The binder covers a patch of bacterial molybdopterin synthase catalytic subunit where helices, strands and loops meet, mixing aromatic and other nonpolar side chains with charged ones. It is a 64-residue minibinder that lays two helices and nearby loops against this surface. Every structure and outcome here is computed, and none comes from a measurement.

Target sequence: MRPYHQNETGDVYQIVQDAIQLDKLARQVSQPEDGAIVTFAGIVRNNTQGRRTLYLEYEGYETMALRKMSEIGATIKQKWAVNQVGIVHRLGRLEIGETSVGIVITSAHRRIAFEACHFAIDTLKKIVPIWKKEFFEDGEVWIEGDFTQLPTS

Starting binder: VSDRIFRDEFGLFTMTASAMKAQLDRARARARELLESGRLDPEDAEILLRELAEDERELRRQLR

Predicted complex (target, then binder):
Amino acid sequence: MRPYHQNETGDVYQIVQDAIQLDKLARQVSQPEDGAIVTFAGIVRNNTQGRRTLYLEYEGYETMALRKMSEIGATIKQKWAVNQVGIVHRLGRLEIGETSVGIVITSAHRRIAFEACHFAIDTLKKIVPIWKKEFFEDGEVWIEGDFTQLPTS
Amino acid sequence: VSDRIFRDEFGLFTMTASAMKAQLDRARARARELLESGRLDPEDAEILLRELAEDERELRRQLR
Repeated sequence: MRPYHQNETGDVYQIVQDAIQLDKLARQVSQPEDGAIVTFAGIVRNNTQGRRTLYLEYEGYETMALRKMSEIGATIKQKWAVNQVGIVHRLGRLEIGETSVGIVITSAHRRIAFEACHFAIDTLKKIVPIWKKEFFEDGEVWIEGDFTQLPTS
Repeated sequence: VSDRIFRDEFGLFTMTASAMKAQLDRARARARELLESGRLDPEDAEILLRELAEDERELRRQLR
């Protein structure tokens, strides 16, 4: 069983090996004063740059990954008046359509939840030491790090 | 040689010392690979490698 880090305000940061239950995470961190819940799910696509993907494997440095995810949450709480933050990342083998990363932001009002969630996923991909290995139908295997990848859209 | 338990800075997460060392070694190797291939910004690589070194020192301290 993979331990998780939960701070004084109930924010949750996890590294998991099994399927992400994003709706459960959202309920776990939600509070009665929340008027908005924003979630992000990073989902395994069936292709990259025209190659057909069979599956992904995620590996990571778990201790630092948890530390960096909690730092992201702390930064969010400093910049926006959101209520709760939940971040979970799955490691190991993932099939097409499975969720690799889940983020939940709750707040009284929707705007700051959207802004915080966007910041969370962008920062996570920049600083969290988790790397994917992508296995293609044609036998190619690519290794990508998230530290230098910026969202193009 | 028994595989000792490593305790993280939060005190809530434990793993064997050999598992921790393996993750540190893989992370260091991956960071260098990404830096050399131009996929990791040198400034970000410096931060990552410094933090990995700090974590390795803590691992060694716990193994004493």

At the start, the binder's first helix lies across target Tyr61 and Trp131, while its second meets Tyr61, Met64, Arg67 and Lys68. Each mutant is made from, and compared with, the best design so far.

## Mutant 1: positions 44 and 55

Together, p.Asp44Tyr and p.Asp55Tyr in the second helix are predicted to weaken binding. Binder Asp44 only grazes target Lys126 and Phe147, but Asp55 hydrogen-bonds to target Tyr61 and forms a salt bridge with Arg67. A neutral tyrosine cannot keep that bridge, a possible cause, though the mutant cannot be placed reliably.

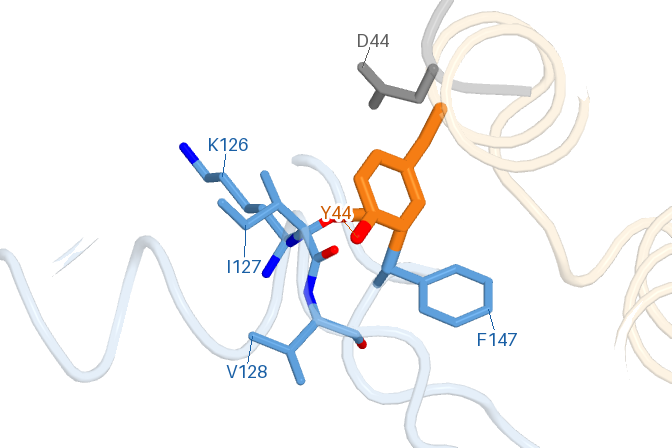
The p.Asp44Tyr change, with the old side chain gray, the new one orange, and target residues including Lys126 and Phe147 blue. Dashes in these pictures mark polar contacts in a single prediction; a bond that most other predictions lack is treated as absent in the text.

## Mutant 2: positions 23 and 55

The mutant with p.Gln23Ile and p.Asp55Leu ranks far worse. In the binder's first helix, Gln23 rests against target Tyr61 and hydrogen-bonds to Glu62. The new binding geometry is uncertain, but neither hydrocarbon side chain can supply the polar bonds of the residue it replaces.

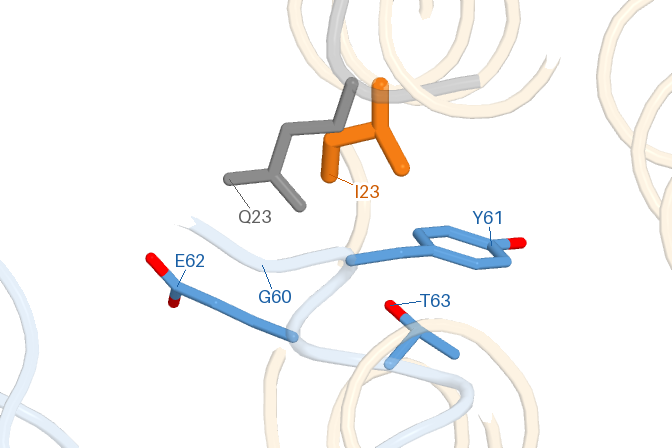
The p.Gln23Ile change, overlaid on the earlier pose beside target Tyr61, Glu62 and Thr63.

## Mutant 3: positions 13 and 39

With the loop changes p.Phe13Ala and p.Arg39Asn, predicted binding is essentially unchanged. Binder position 13 has no lasting contact either way. Asn39 merely brushes target Ile143, whereas Arg39 hydrogen-bonds to Ile143 and Thr148, so those bonds seem to contribute little.

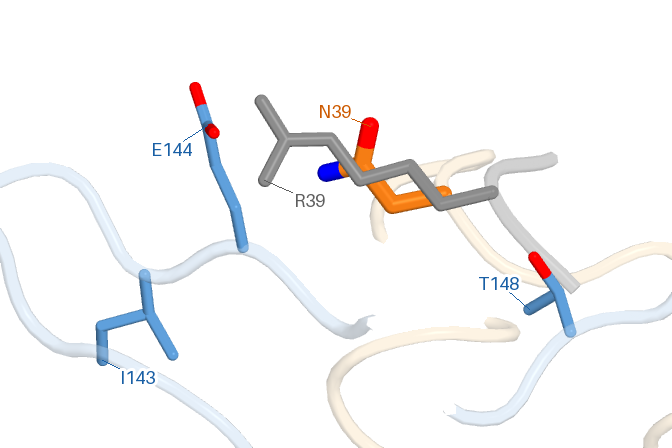
The p.Arg39Asn change near target Ile143, Glu144 and Thr148.

## Mutant 4: positions 13 and 55

Combining p.Phe13Glu with p.Asp55Glu ranks lower. Glutamate keeps the charge of binder Asp55 but is longer, which may spoil the fit to target Tyr61 and Arg67. No dependable structure emerges, and the new charge at position 13 could also be responsible.

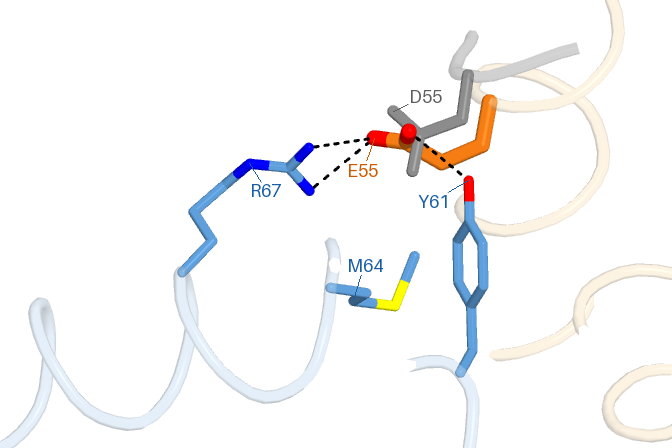
The p.Asp55Glu change with target Tyr61, Met64 and Arg67.

## Mutant 5: positions 51 and 55

A binder carrying p.Glu51Gln and p.Asp55Phe is predicted to bind far more weakly. Its second helix loses the acids that pair with target Lys68 and Arg67, respectively. That loss is a likely cause, although the mutant's placement is too uncertain to show its contacts.

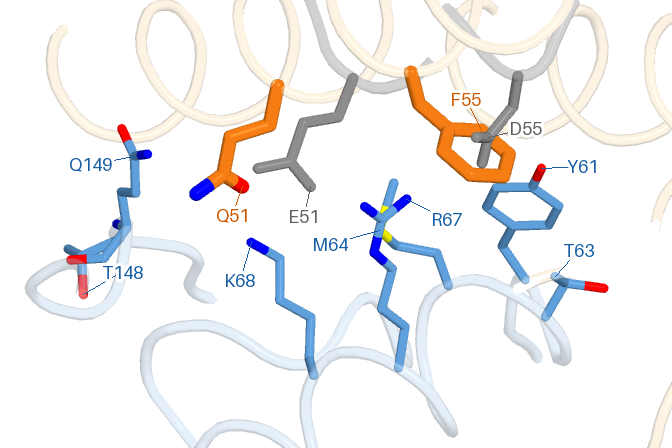
The p.Glu51Gln and p.Asp55Phe changes near target Tyr61, Met64, Arg67 and Lys68.

## Mutant 6: position 44

On its own, p.Asp44Phe is predicted to strengthen binding. Where the aspartate hardly reaches the target, the ring settles against target Met64, Ile127, Pro129 and Phe147. Covering this nonpolar patch probably explains the gain, which comes even as binder Glu9 loses its salt bridge to target Arg67. This mutant replaces the start as the best design so far.

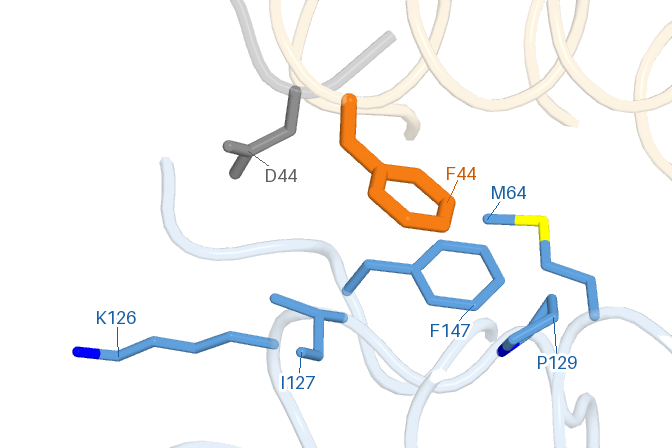
The p.Asp44Phe change among target Met64, Ile127, Pro129 and Phe147.

## Mutant 7: position 44

Adding a hydroxyl through p.Phe44Tyr ranks worse. The tyrosine still meets target Met64, Ile127 and Phe147 and gains a hydrogen bond to the Ile127 backbone, but loses Pro129. The new bond may not repay the cost of fitting a polar group into this greasy patch. Phe44 stays.

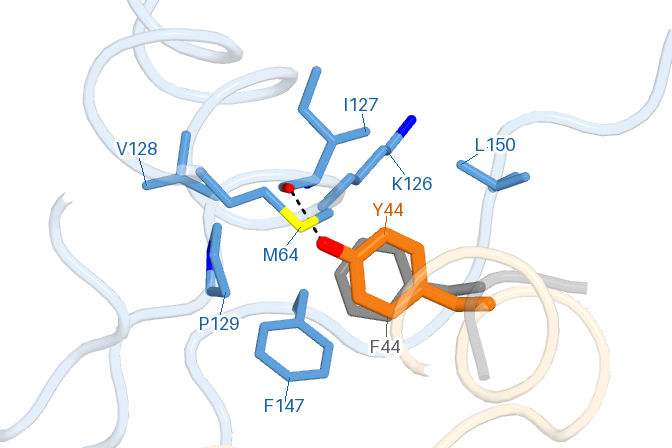
The p.Phe44Tyr change beside target Met64, Ile127, Pro129 and Phe147.

## Mutant 8: positions 9 and 40

With p.Glu9Pro and p.Leu40Met, both in loops, predicted binding is improved. Binder Leu40 lies against target Phe147, while the longer, flexible methionine reaches target Trp131. Position 9 has no stable contact before or after, though proline may stiffen its loop. Either change could be responsible, and both carry forward.

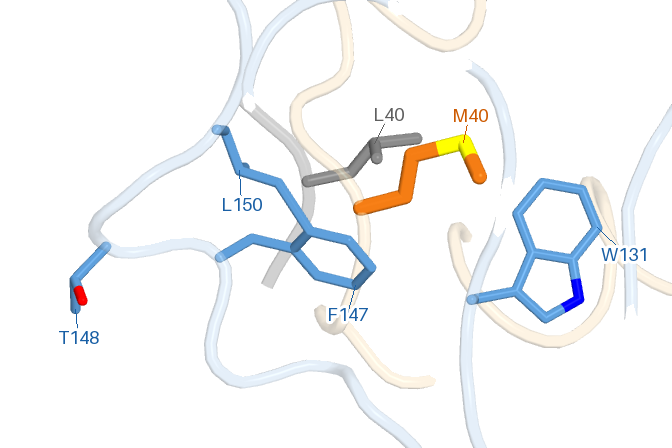
The p.Leu40Met change with target Trp131 and Phe147.

## Mutant 9: positions 12 and 13

The pair p.Leu12Ser and p.Phe13Ala ranks about the same and is not kept. Binder Leu12 contacts target His5, Arg67 and Ser70, and Phe13 contacts target Thr63 and Leu66. Their small replacements only skim the target's N-terminal segment, suggesting that this loop packing is dispensable.

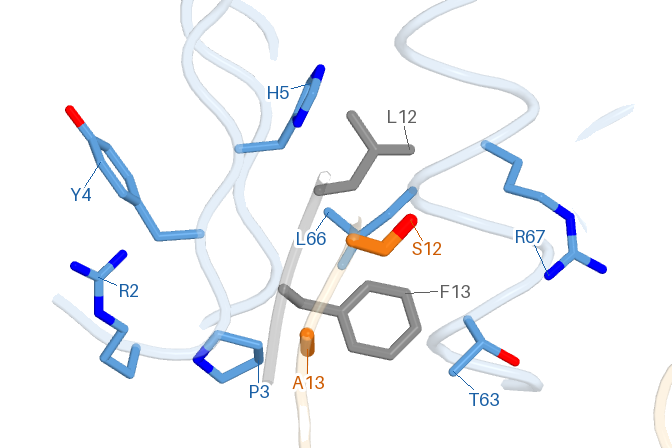
The p.Leu12Ser and p.Phe13Ala changes near target Pro3, Tyr4, His5 and Thr63.

## Mutant 10: positions 15 and 40

When p.Met15Phe joins p.Met40Leu, predicted binding is reduced. On a binder strand, Phe15 keeps contact with target Thr63 and adds Pro3 and Glu62, while position 40 shifts from target Trp131 back to Phe147. Binder Asp8 also loses a salt bridge to target Arg67. Giving up methionine may matter, but its effect is not isolated.

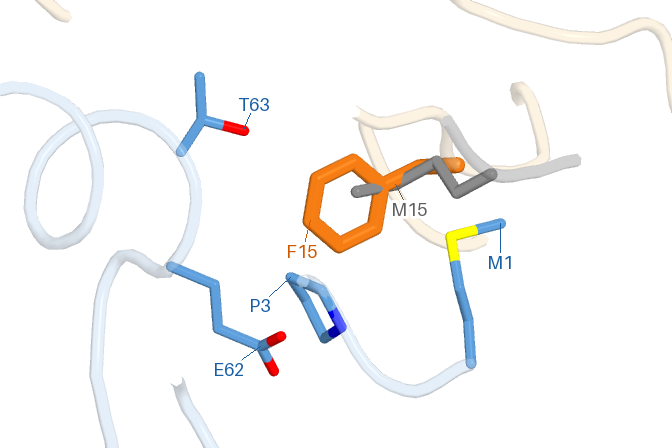
The p.Met15Phe change beside target Pro3, Glu62 and Thr63.

## Mutant 11: positions 12 and 39

Making p.Leu12Val and p.Arg39Lys leaves the ranking about level, and neither is adopted here. Binder Val12 keeps leucine's partners, adds target Leu66 and makes a backbone hydrogen bond to target His5. Lys39, like the arginine, stays peripheral. Any gain may be offset by binder Phe44 slipping off target Met64 and Ile127.

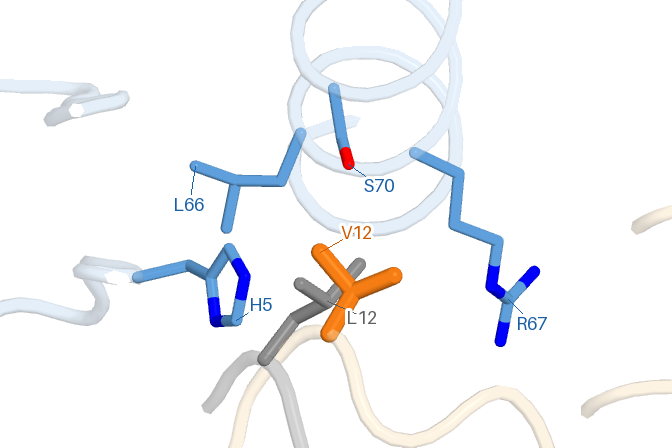
The p.Leu12Val change with target His5, Leu66, Arg67 and Ser70.

## Mutant 12: positions 14 and 30

The combination of p.Thr14Gln and p.Arg30Tyr ranks far lower. Binder position 14 has little contact in either form. Arg30, on the first helix, lies against target Trp131 and forms a salt bridge with Glu59. Tyrosine touches and hydrogen-bonds to Trp131 but offers Glu59 no charge, making the lost bridge the likelier explanation.

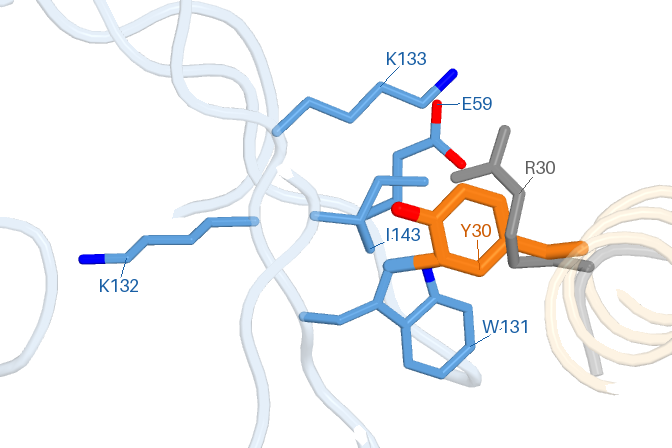
The p.Arg30Tyr change near target Glu59, Trp131 and Lys133.

## Mutant 13: positions 40 and 43

Introducing p.Met40Phe and p.Glu43His is predicted to weaken binding. Binder position 43 stays clear of the target, while Phe40 meets target Phe147 and Thr148 instead of Trp131. A rigid ring may fit less well than methionine, though the lost charge at 43 could also count.

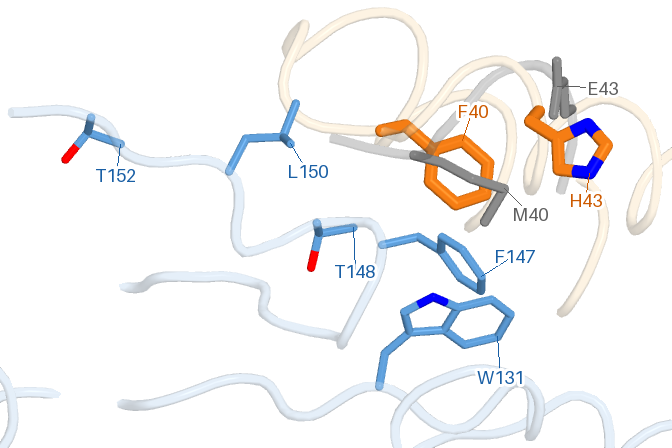
The p.Met40Phe and p.Glu43His changes with target Trp131, Phe147 and Thr148.

## Mutant 14: positions 10 and 39

The mutant bearing p.Phe10Asn and p.Arg39Lys ranks higher, and both loop changes carry forward. Binder position 10 gives up a faint contact with target Arg67, and position 39 still only grazes target Ile143. The contacts do not explain this gain.

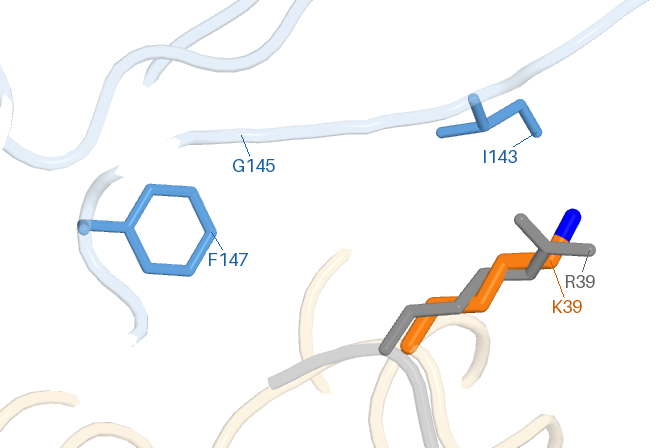
The p.Arg39Lys change beside target Ile143, Gly145 and Phe147.

## Mutant 15: position 47

After p.Ile47Val, predicted binding is about the same. The second-helix isoleucine lightly touches target Met64 and Leu150, and valine only Met64, so the missing methyl group apparently matters little. Ile47 remains.

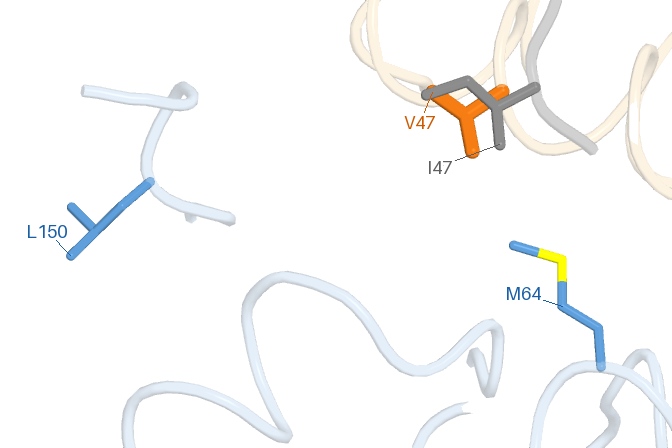
The p.Ile47Val change near target Met64 and Leu150.

## Mutant 16: positions 12 and 44

With p.Leu12Ala and p.Phe44Asp, the design is predicted to bind far more weakly. Binder Ala12 keeps target Arg67 and gains a backbone hydrogen bond to His5, but loses Ser70. Of the target's nonpolar patch, Asp44 retains only Phe147. Since position 12 tolerates smaller residues in other mutants, and mutant 6 isolates position 44, losing the ring is probably the main cost.

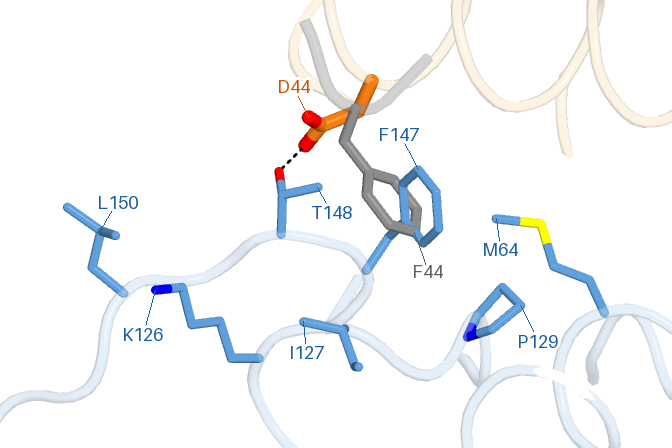
The p.Phe44Asp change among target Met64, Ile127, Pro129 and Phe147.

## Mutant 17: position 13

The single change p.Phe13His ranks better and is kept. Histidine preserves the binder loop's contacts with target Thr63 and Leu66 and adds a hydrogen bond to Thr63. A polar ring plausibly suits that hydroxyl-bearing neighbor. Elsewhere, binder Glu51 regains its salt bridge to target Lys68.

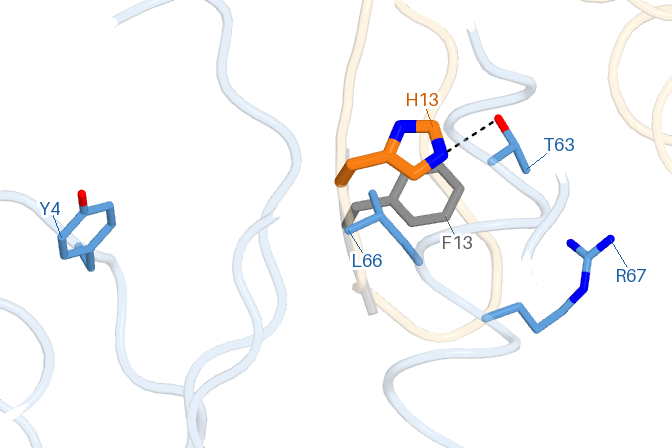
The p.Phe13His change with target Thr63 and Leu66.

## Mutant 18: position 23

The single change p.Gln23Phe ranks far worse. Binder Gln23 hydrogen-bonds to the backbone of target Glu62 and Thr63, and to the Thr63 side chain. The mutant has no trustworthy placement, but a bulky ring unable to make those bonds is a likely cause.

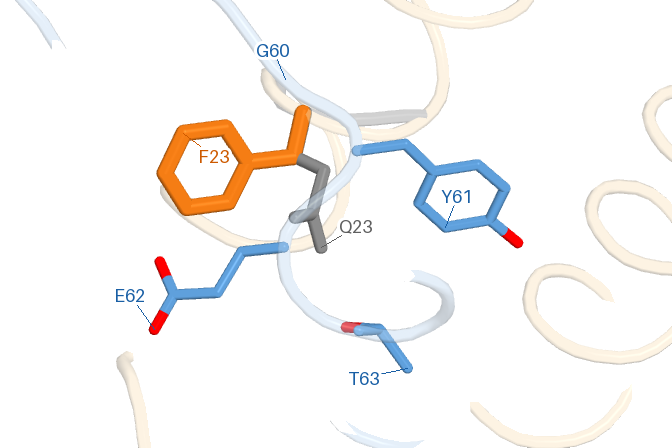
The p.Gln23Phe change, overlaid on the earlier pose beside target Tyr61, Glu62 and Thr63.

## The best design and what the target wants

Mutant 17 is the best overall and ranks far above the start, with a confidently predicted interface. It carries p.Glu9Pro, p.Phe10Asn, p.Phe13His, p.Arg39Lys, p.Leu40Met and p.Asp44Phe.

Final binder: VSDRIFRDPNGLHTMTASAMKAQLDRARARARELLESGKMDPEFAEILLRELAEDERELRRQLR

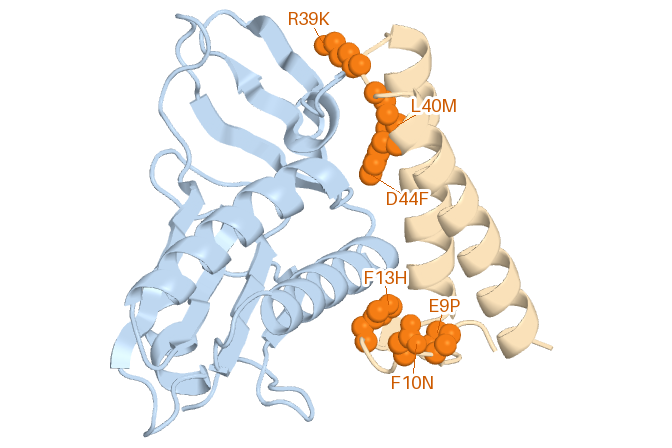
The final complex, with the target pale blue, the binder pale orange, and side chains that differ from the start as orange spheres.

The predictions favor nonpolar packing framed by well-matched polar groups. Binder position 44 does best with phenylalanine against target Met64, Ile127, Pro129 and Phe147, while binder Leu24, Ala27, Leu48 and Leu52 surround target Tyr61. Glutamine at 23 and histidine at 13 supply the favored hydrogen bonds around target Glu62 and Thr63.

Less directly, paired changes support binder Arg30 opposite target Glu59, binder Asp55 opposite target Tyr61 and Arg67, and a flexible methionine at 40, which rests against target Phe147 in the final model. Binder positions 12, 39 and 47 appear more forgiving.

The predictions argue against aspartate or tyrosine at binder position 44, hydrophobic residues at 23, and replacing Arg30 or Asp55, even when the substitute at 55 keeps the charge.